# Mutating a minibinder against S23 ribosomal protein

Target, S23 ribosomal protein from Bacteroidota: MDFVTEIYLLTNDYPKEEMFGLISQTRRAATSIPFNIAEGSAKSSDKDFARFLEMAIGSSMELETALIVAFNLKYIDLQKLAEKQSKITELQKMIYKFKTNLN

Starting binder: MDERLEFLDDPDWVGENLYFARLMRVALEAREARADGDEERAERYRAILRRLIAGRDGGEEAYREAEDMIDDRD

Structure prediction before any mutation:
């Protein structure tokens, strides 16, 4: 869980008043990605698996949105945002390619 | 025919996302084991998947166990 750990460490630096707001939302989006992949792998059909992979992609988009909000609020700088966006883009490509190969 | 999923083994493709590549590889192995009717192997892979998601230092050990199972299959 290297990327998810990075998000937890990153959000540790946010103001504490965000604990039940942006911090919680960001961490939930980040953990939902591997949870959806695992849940999908337990499904009996490729259609159901693909559905959960779509949900993982959606969670990654939610995570990116939360990071953009953090940047706009000046909780993280542009370098941090760009780093996470690059990793999210690569993750989305991997999940999408995995999903399309399920046939 | 897993050639369509060979990108999960390509270090240039997975780059900074090795953790997720490993996660998806184990998920694939669990699905293939169930498709083969080997529910015991499928459950072992799913248990490894849960350990990878837990995010502790056991993630490296968990994946090494999956590698051993994959090697034994061949």
């Amino acid at each position: 869980m290297d990327f998810v750990t990075e998000i937890y460490l990153l959000t540790n630096d946010y103001p504490k008043e965000e604990m039940f707001g942006l911090i919680s939302q960001t961490r939930r989006a980040a953990t939902s990605i591997p949870f959806n992949i695992a849940e999908g792998s337990a499904k009996s059909s490729d259609k159901d698996f693909a559905r959960f992979l779509e949900m993982a992609i959606g969670s990654s988009m939610e995570l990116e949105t939360a990071l953009i909000v953090a940047f706009n609020l000046k909780y993280i700088d542009l370098q941090k945002l760009a780093e996470k966006q690059s990793k999210i883009t690569e993750l989305q490509k991997m999940i999408y390619k995995f999903k399309t190969n399920l046939n | 025919m897993d050639e369509r999923l060979e990108f999960l083994d390509d270090p240039d493709w997975v780059g900074e996302n090795l953790y997720f590549a490993r996660l998806m590889r184990v998920a694939l192995e669990a699905r293939e084991a169930r498709a083969d009717g080997d529910e015991e192997r499928a459950e072992r892979y799913r248990a490894i998947l849960r350990r990878l998601i837990a995010g502790r230092d056991g993630g490296e050990e968990a994946y090494r166990e999956a590698e051993d199972m994959i090697d034994d299959r061949d």

Every structure and binding outcome here was computed rather than measured.

## The first helix and the loop leading into it

The first mutant was L28→A, in the binder's first helix, where the leucine had rested against target F98. The read on this prediction was probably no real difference in affinity. Alanine still reached F98, suggesting that the rest of the leucine added little. The starting sequence remained the working design.

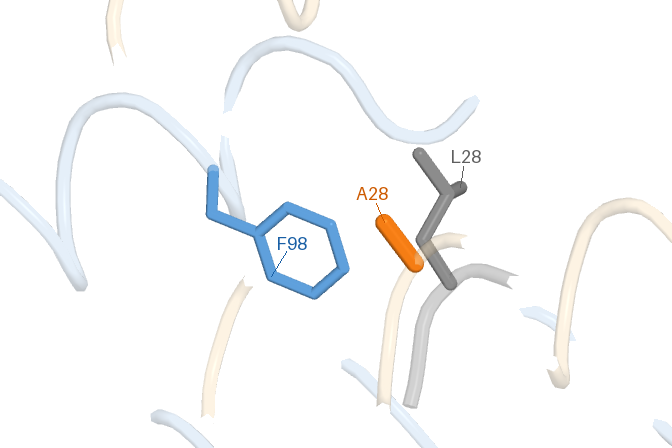
L28→A beside target F98, with the old side chain in gray, the new one in orange and the target in blue. Each close-up shows one of several predicted models, with close polar atoms joined by dashes; the description keeps to bonds found in a majority of the models.

F20→I changed a first-helix residue whose ring lay among target F3, I33, P34 and L91. Against the working design, predicted binding was weaker. The mutant could not be placed reliably on the target and was set aside. A shorter, β-branched side chain may have been unable to cover this hydrophobic patch.

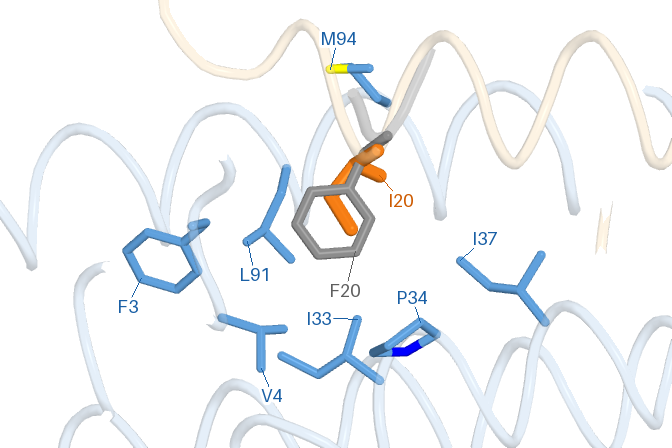
F20→I among target residues including F3, I33, P34 and L91.

N17→R and L52→A came together. Binder N17, in the loop, had hydrogen-bonded to the backbone of target K87 and touched target M94, while L52, in the binder's second helix, had no steady contact. The pair was predicted to weaken the interaction. No dependable complex emerged, and although losing the hydrogen bond was a plausible cause, the two effects could not be separated.

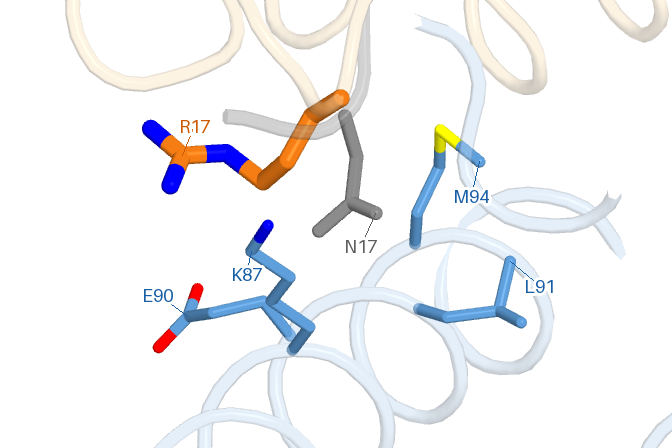
N17→R near target K87, E90, L91 and M94.

N17→I replaced the same hydrogen-bonding asparagine, alongside I48→L at a second-helix position with no consistent target contact. The prediction was logged as worse than the working design. The binding mode was again uncertain. Both N17 mutants fitted a preference for a small polar group beside the target backbone, but each carried a second mutation.

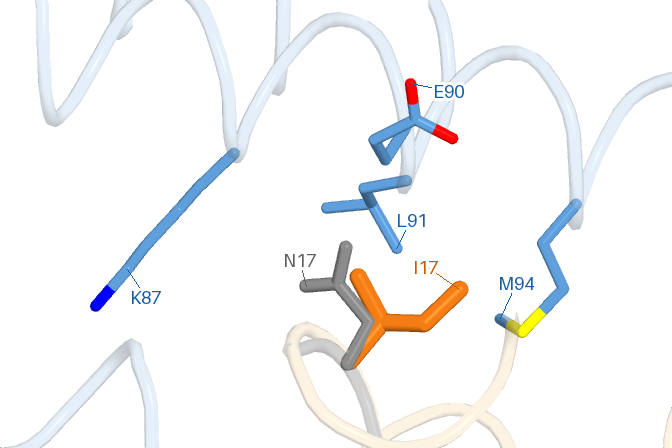
N17→I near target K87, E90, L91 and M94.

F20→M removed the ring from the patch around target I33 and P34, and A27→Q enlarged a first-helix residue that had only grazed target I37, S41 and F49. Binding-wise, the mutant was modelled as impaired. It had no trustworthy placement. Flexible methionine may have been a poor substitute for a flat ring, or glutamine may have lacked room.

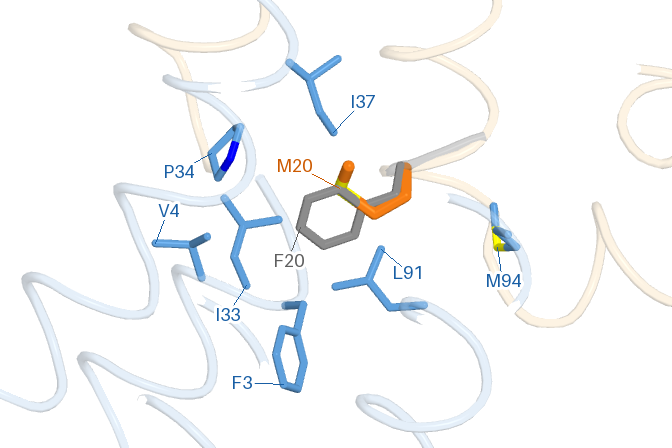
F20→M, overlaid on the earlier design's pose, near target F3, I33, P34 and L91.

F20→L, on its own, put leucine where the ring had met target F3, I33, P34 and L91. The calculations indicated that it disfavored complex formation. They gave no clear bound arrangement. Taken with isoleucine, this suggested that hydrophobicity alone was insufficient and that the size or shape of phenylalanine mattered.

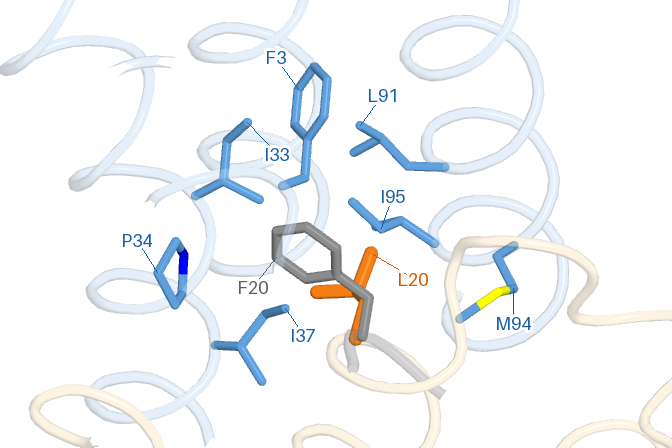
F20→L among target residues including F3, I33, P34 and L91.

## Along the target's C-terminal helix

L5→F altered the binder's N-terminal loop, where leucine had lain against target F98 and N101. The read on the prediction was probably a large gain in affinity. Phenylalanine kept those partners and also reached target L102. Binder L8 and A21 picked up target M94 as binder N17 let it go, and binder R31 gained a hydrogen bond to the backbone of target S41. The broader ring probably covered more nonpolar surface and helped seat the loop. L5→F entered the working design.

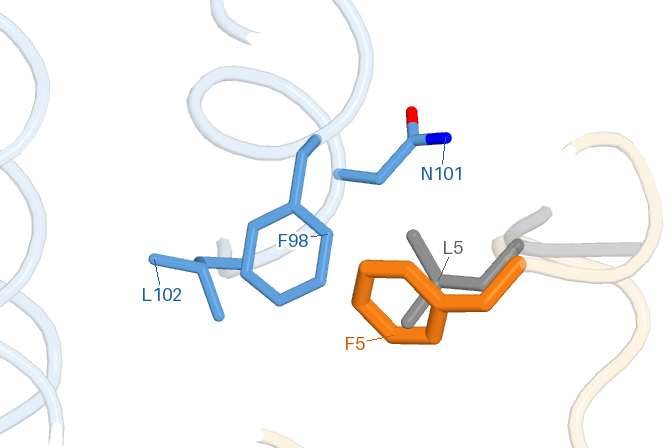
L5→F beside target F98, N101 and L102.

M24→L changed a first-helix methionine that had contacted target I37, M94, I95 and F98. Compared with the working design, now carrying F5, predicted binding was stronger. Leucine kept all but I95. Binder R31 added a hydrogen bond to the backbone of target S45, while binder L23 lost target I37. These contacts did not clearly explain the gain, though leucine has less flexibility to give up on binding. M24→L was carried forward.

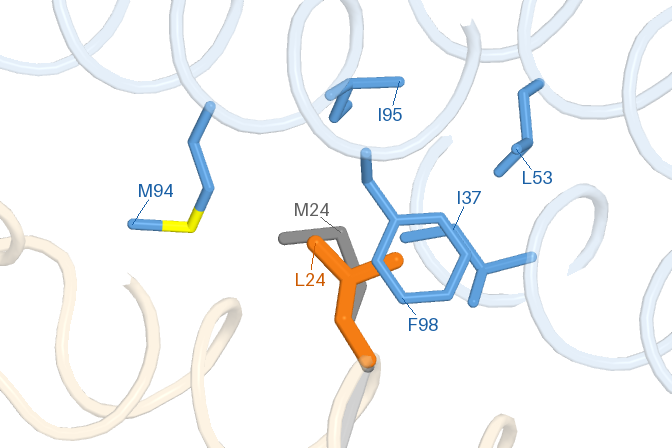
M24→L among target I37, L53, M94, I95 and F98.

F7→L shrank a loop residue whose ring had spanned target M94, K97 and F98. The main finding was a much weaker predicted interaction. Leucine retained K97 and F98 only. Nearby, binder F5 lost target F98 and binder R4 lost its hydrogen bonds to target N101, so the ring at position 7 probably helped position the whole segment. F7 stayed.

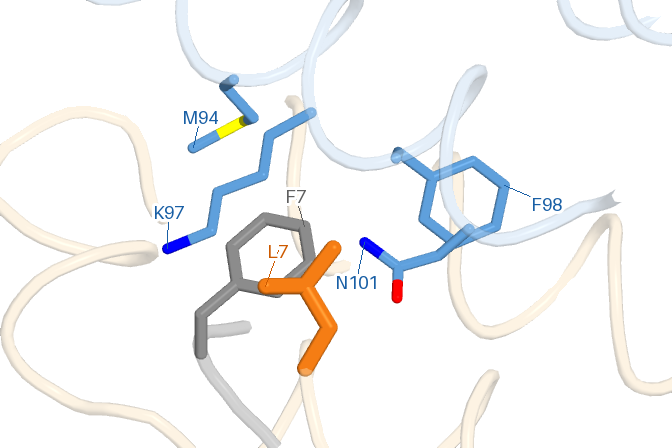
F7→L beside target M94, K97, F98 and N101.

L8→Q and L49→D made two leucines polar. The first, in the loop, had touched target M94 and F98, and the other, in the second helix, target A38. The predicted result was far worse than the working design. No reliable complex was obtained. Burying an amide or a charge against nonpolar surface is costly, so either mutation could have been responsible.

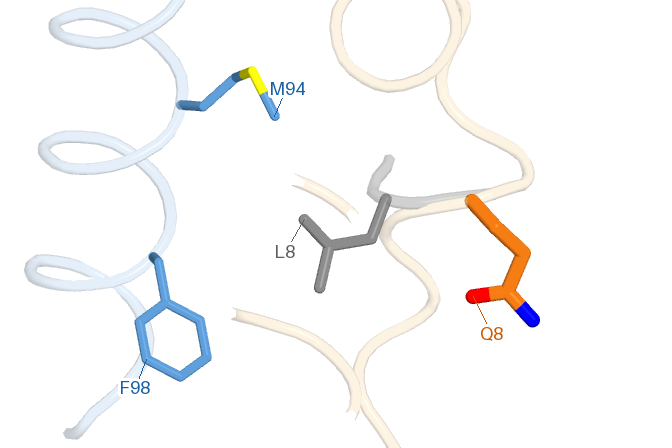
L8→Q beside target M94 and F98.

R4→Y replaced a loop arginine that had leaned on target N101 and hydrogen-bonded with both N101 and N103 of the target. Predicted binding was essentially unchanged. Tyrosine still lay against N101 and kept the hydrogen bond made through its own backbone, which may explain why the side chain mattered little. The working design kept R4.

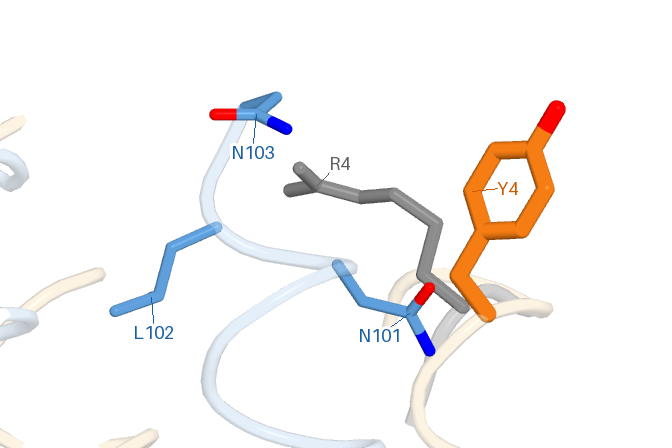
R4→Y beside target N101, L102 and N103.

## Around target M94 and F98

L24→F placed a ring where leucine had met target I37, M94 and F98. The calculations indicated that it was about neutral toward complex formation. Phenylalanine additionally reached target L53 and I95, but binder L8 lost target M94, binder W13 lost target K93, and binder R31 lost its bond to target S45. Local gains may have been offset by these shifts elsewhere. L24 was retained.

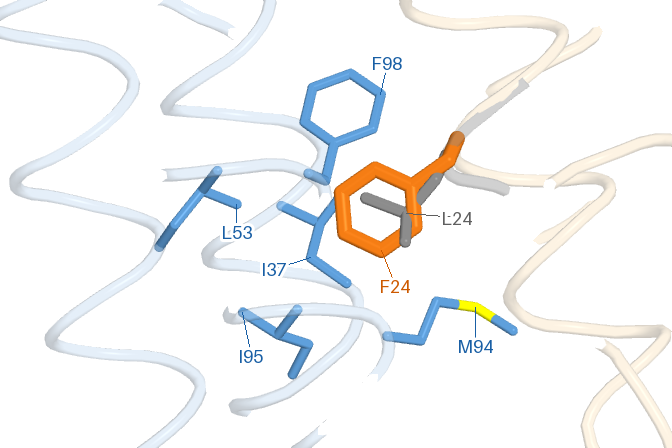
L24→F among target I37, L53, M94, I95 and F98.

L28→I swapped the leucine beside target F98 for its isomer. The prediction read as probably no real difference. Isoleucine made the same contact, with no changes elsewhere, and was not adopted. Like alanine earlier, it pointed to a tolerant position.

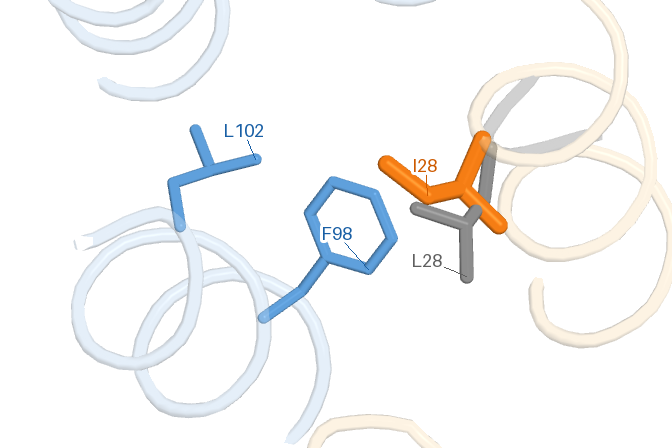
L28→I beside target F98 and L102.

A21→F enlarged a first-helix alanine that had sat against target M94. Relative to the working design, modelled binding was weaker. The ring found no partner beyond M94. Binder L8 lost that methionine, and binder R4 traded its backbone hydrogen bond to target N101 for a salt bridge with target D46 and a bond to the backbone of target L102. The added bulk probably displaced the loop.

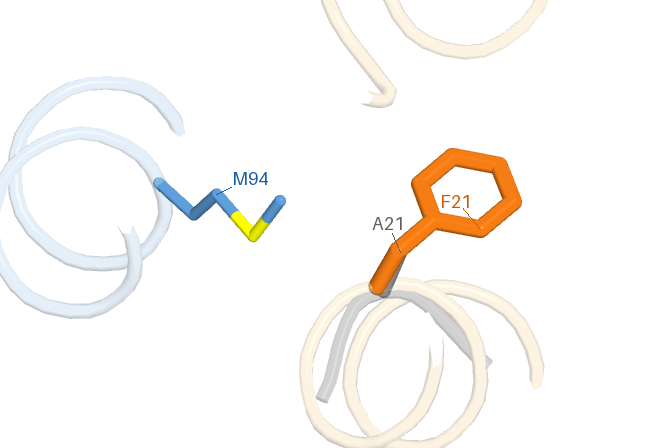
A21→F beside target M94.

F7→L returned, paired with V14→L. Binder F7 had covered target M94, K97 and F98, and V14, in the same loop, had also touched that methionine. Together the mutations were predicted to weaken the interaction greatly. The mutant's position on the target was unresolved. F7→L alone had produced a large loss, so V14→L evidently did not rescue it, although its own effect remained unknown.

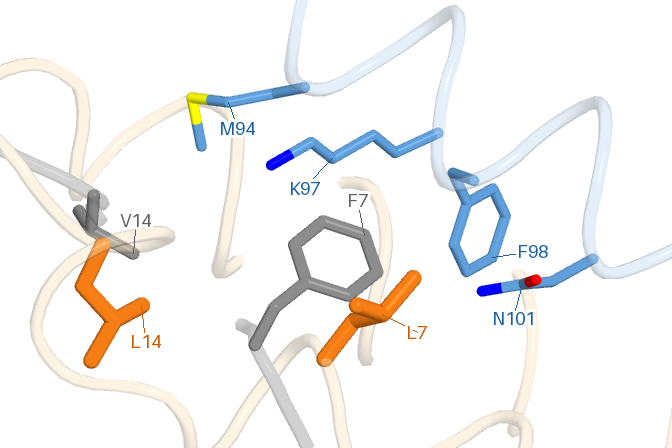
F7→L and V14→L with target M94, K97, F98 and N101.

## The target's I33 to F49 stretch and neighboring contacts

R31→L changed a first-helix arginine that had formed a salt bridge with target D46, hydrogen-bonded to the target backbone at S41, K43 and S45, and rested on target S41 and F49. The prediction went down as worse than the working design. Leucine kept only F49. The likely cost was the polar network, since a hydrocarbon side chain can neither donate hydrogen bonds nor pair with an acid.

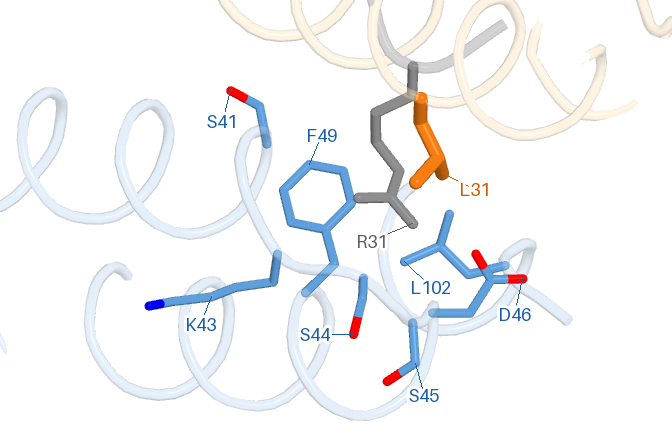
R31→L near target residues including S41, K43, S45, D46 and F49.

R31→S shortened the same arginine, and G55→K added a charge at a binder loop position that had just brushed target D2. In predicted binding, the mutant was severely impaired. It yielded no convincing arrangement. Serine was probably too short to reproduce the arginine's network, but replacing a flexible glycine could also have contributed.

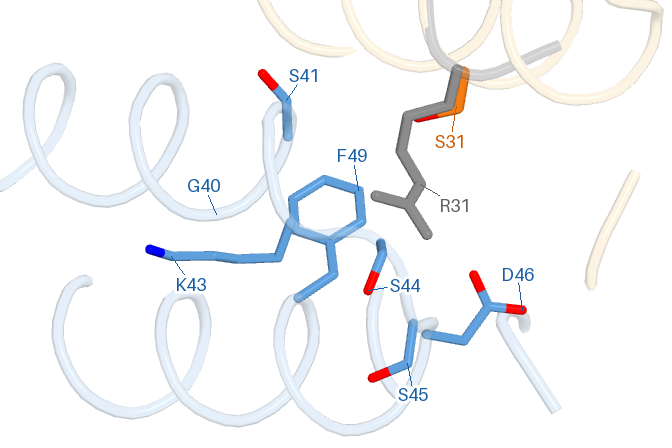
R31→S, overlaid on the earlier design's pose, near target S41, K43, S45, D46 and F49.

F20→W enlarged the ring facing target F3, I33, P34 and L91, while A27→T replaced the alanine skimming target I37, S41 and F49. The calculations indicated that the pair strongly disfavored complex formation. Tryptophan kept the old partners and added target I37, and threonine settled on target S41. However, binder L8, W13 and E16 lost target M94, K93 and K87, respectively. Extra bulk at either position may have eased the loop away from the target.

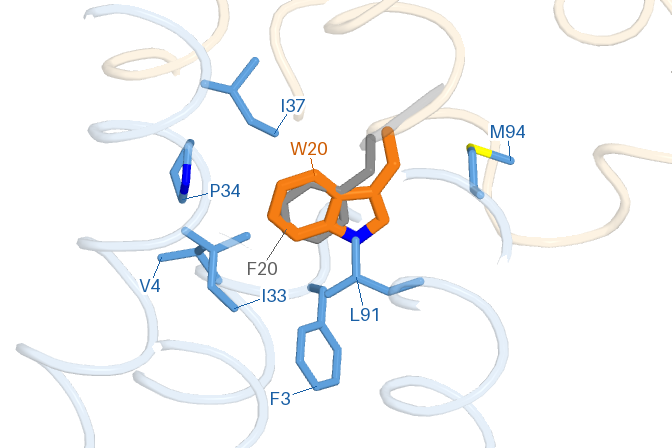
F20→W among target residues including F3, I33, P34, I37 and L91.

W13→F and I53→V each trimmed a hydrophobic side chain. The loop tryptophan had touched target K93, M94 and K97, and the second-helix isoleucine target P34 and F35. The read on this prediction was probably a gain in affinity. Phenylalanine kept M94 and K97, valine kept F35, and binder L23 regained target I37. Smaller side chains may have let the surfaces fit more closely, but neither mutation could be credited alone. Both were carried forward.

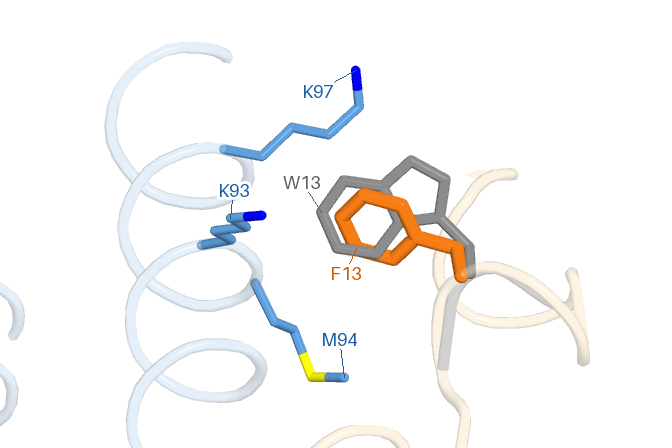
W13→F beside target K93, M94 and K97.

## The whole interface

The best design overall combined L5→F, W13→F, M24→L and I53→V, and was predicted to bind far better than the start.

Final binder: MDERFEFLDDPDFVGENLYFARLLRVALEAREARADGDEERAERYRAILRRLVAGRDGGEEAYREAEDMIDDRD

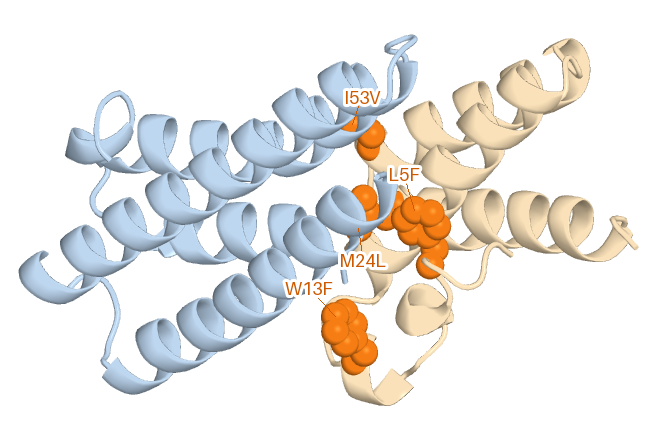
The final complex, with the target in pale blue, the binder in pale orange and the side chains that differ from the start as orange spheres.

The predictions favored a binder with phenylalanines at positions 5 and 7, laid along the target helix around F98, and another at 20, facing target F3, I33, P34 and L91. At binder position 24, leucine did better than methionine and about as well as phenylalanine. Position 31 favored arginine, which could reach both target D46 and the nearby backbone. Evidence for binder N17, for nonpolar residues at 8 and 49, and for F13 with V53 came only from paired mutations. Binder positions 4 and 28 tolerated the substitutions tried.

The predictions argued against aliphatic replacements for the binder's rings at 7 and 20, against removing its arginine at 31, and against extra bulk at 21 or at 20 and 27 together. A larger side chain that touched more of the target was not enough, as the favored designs also kept the N-terminal loop seated.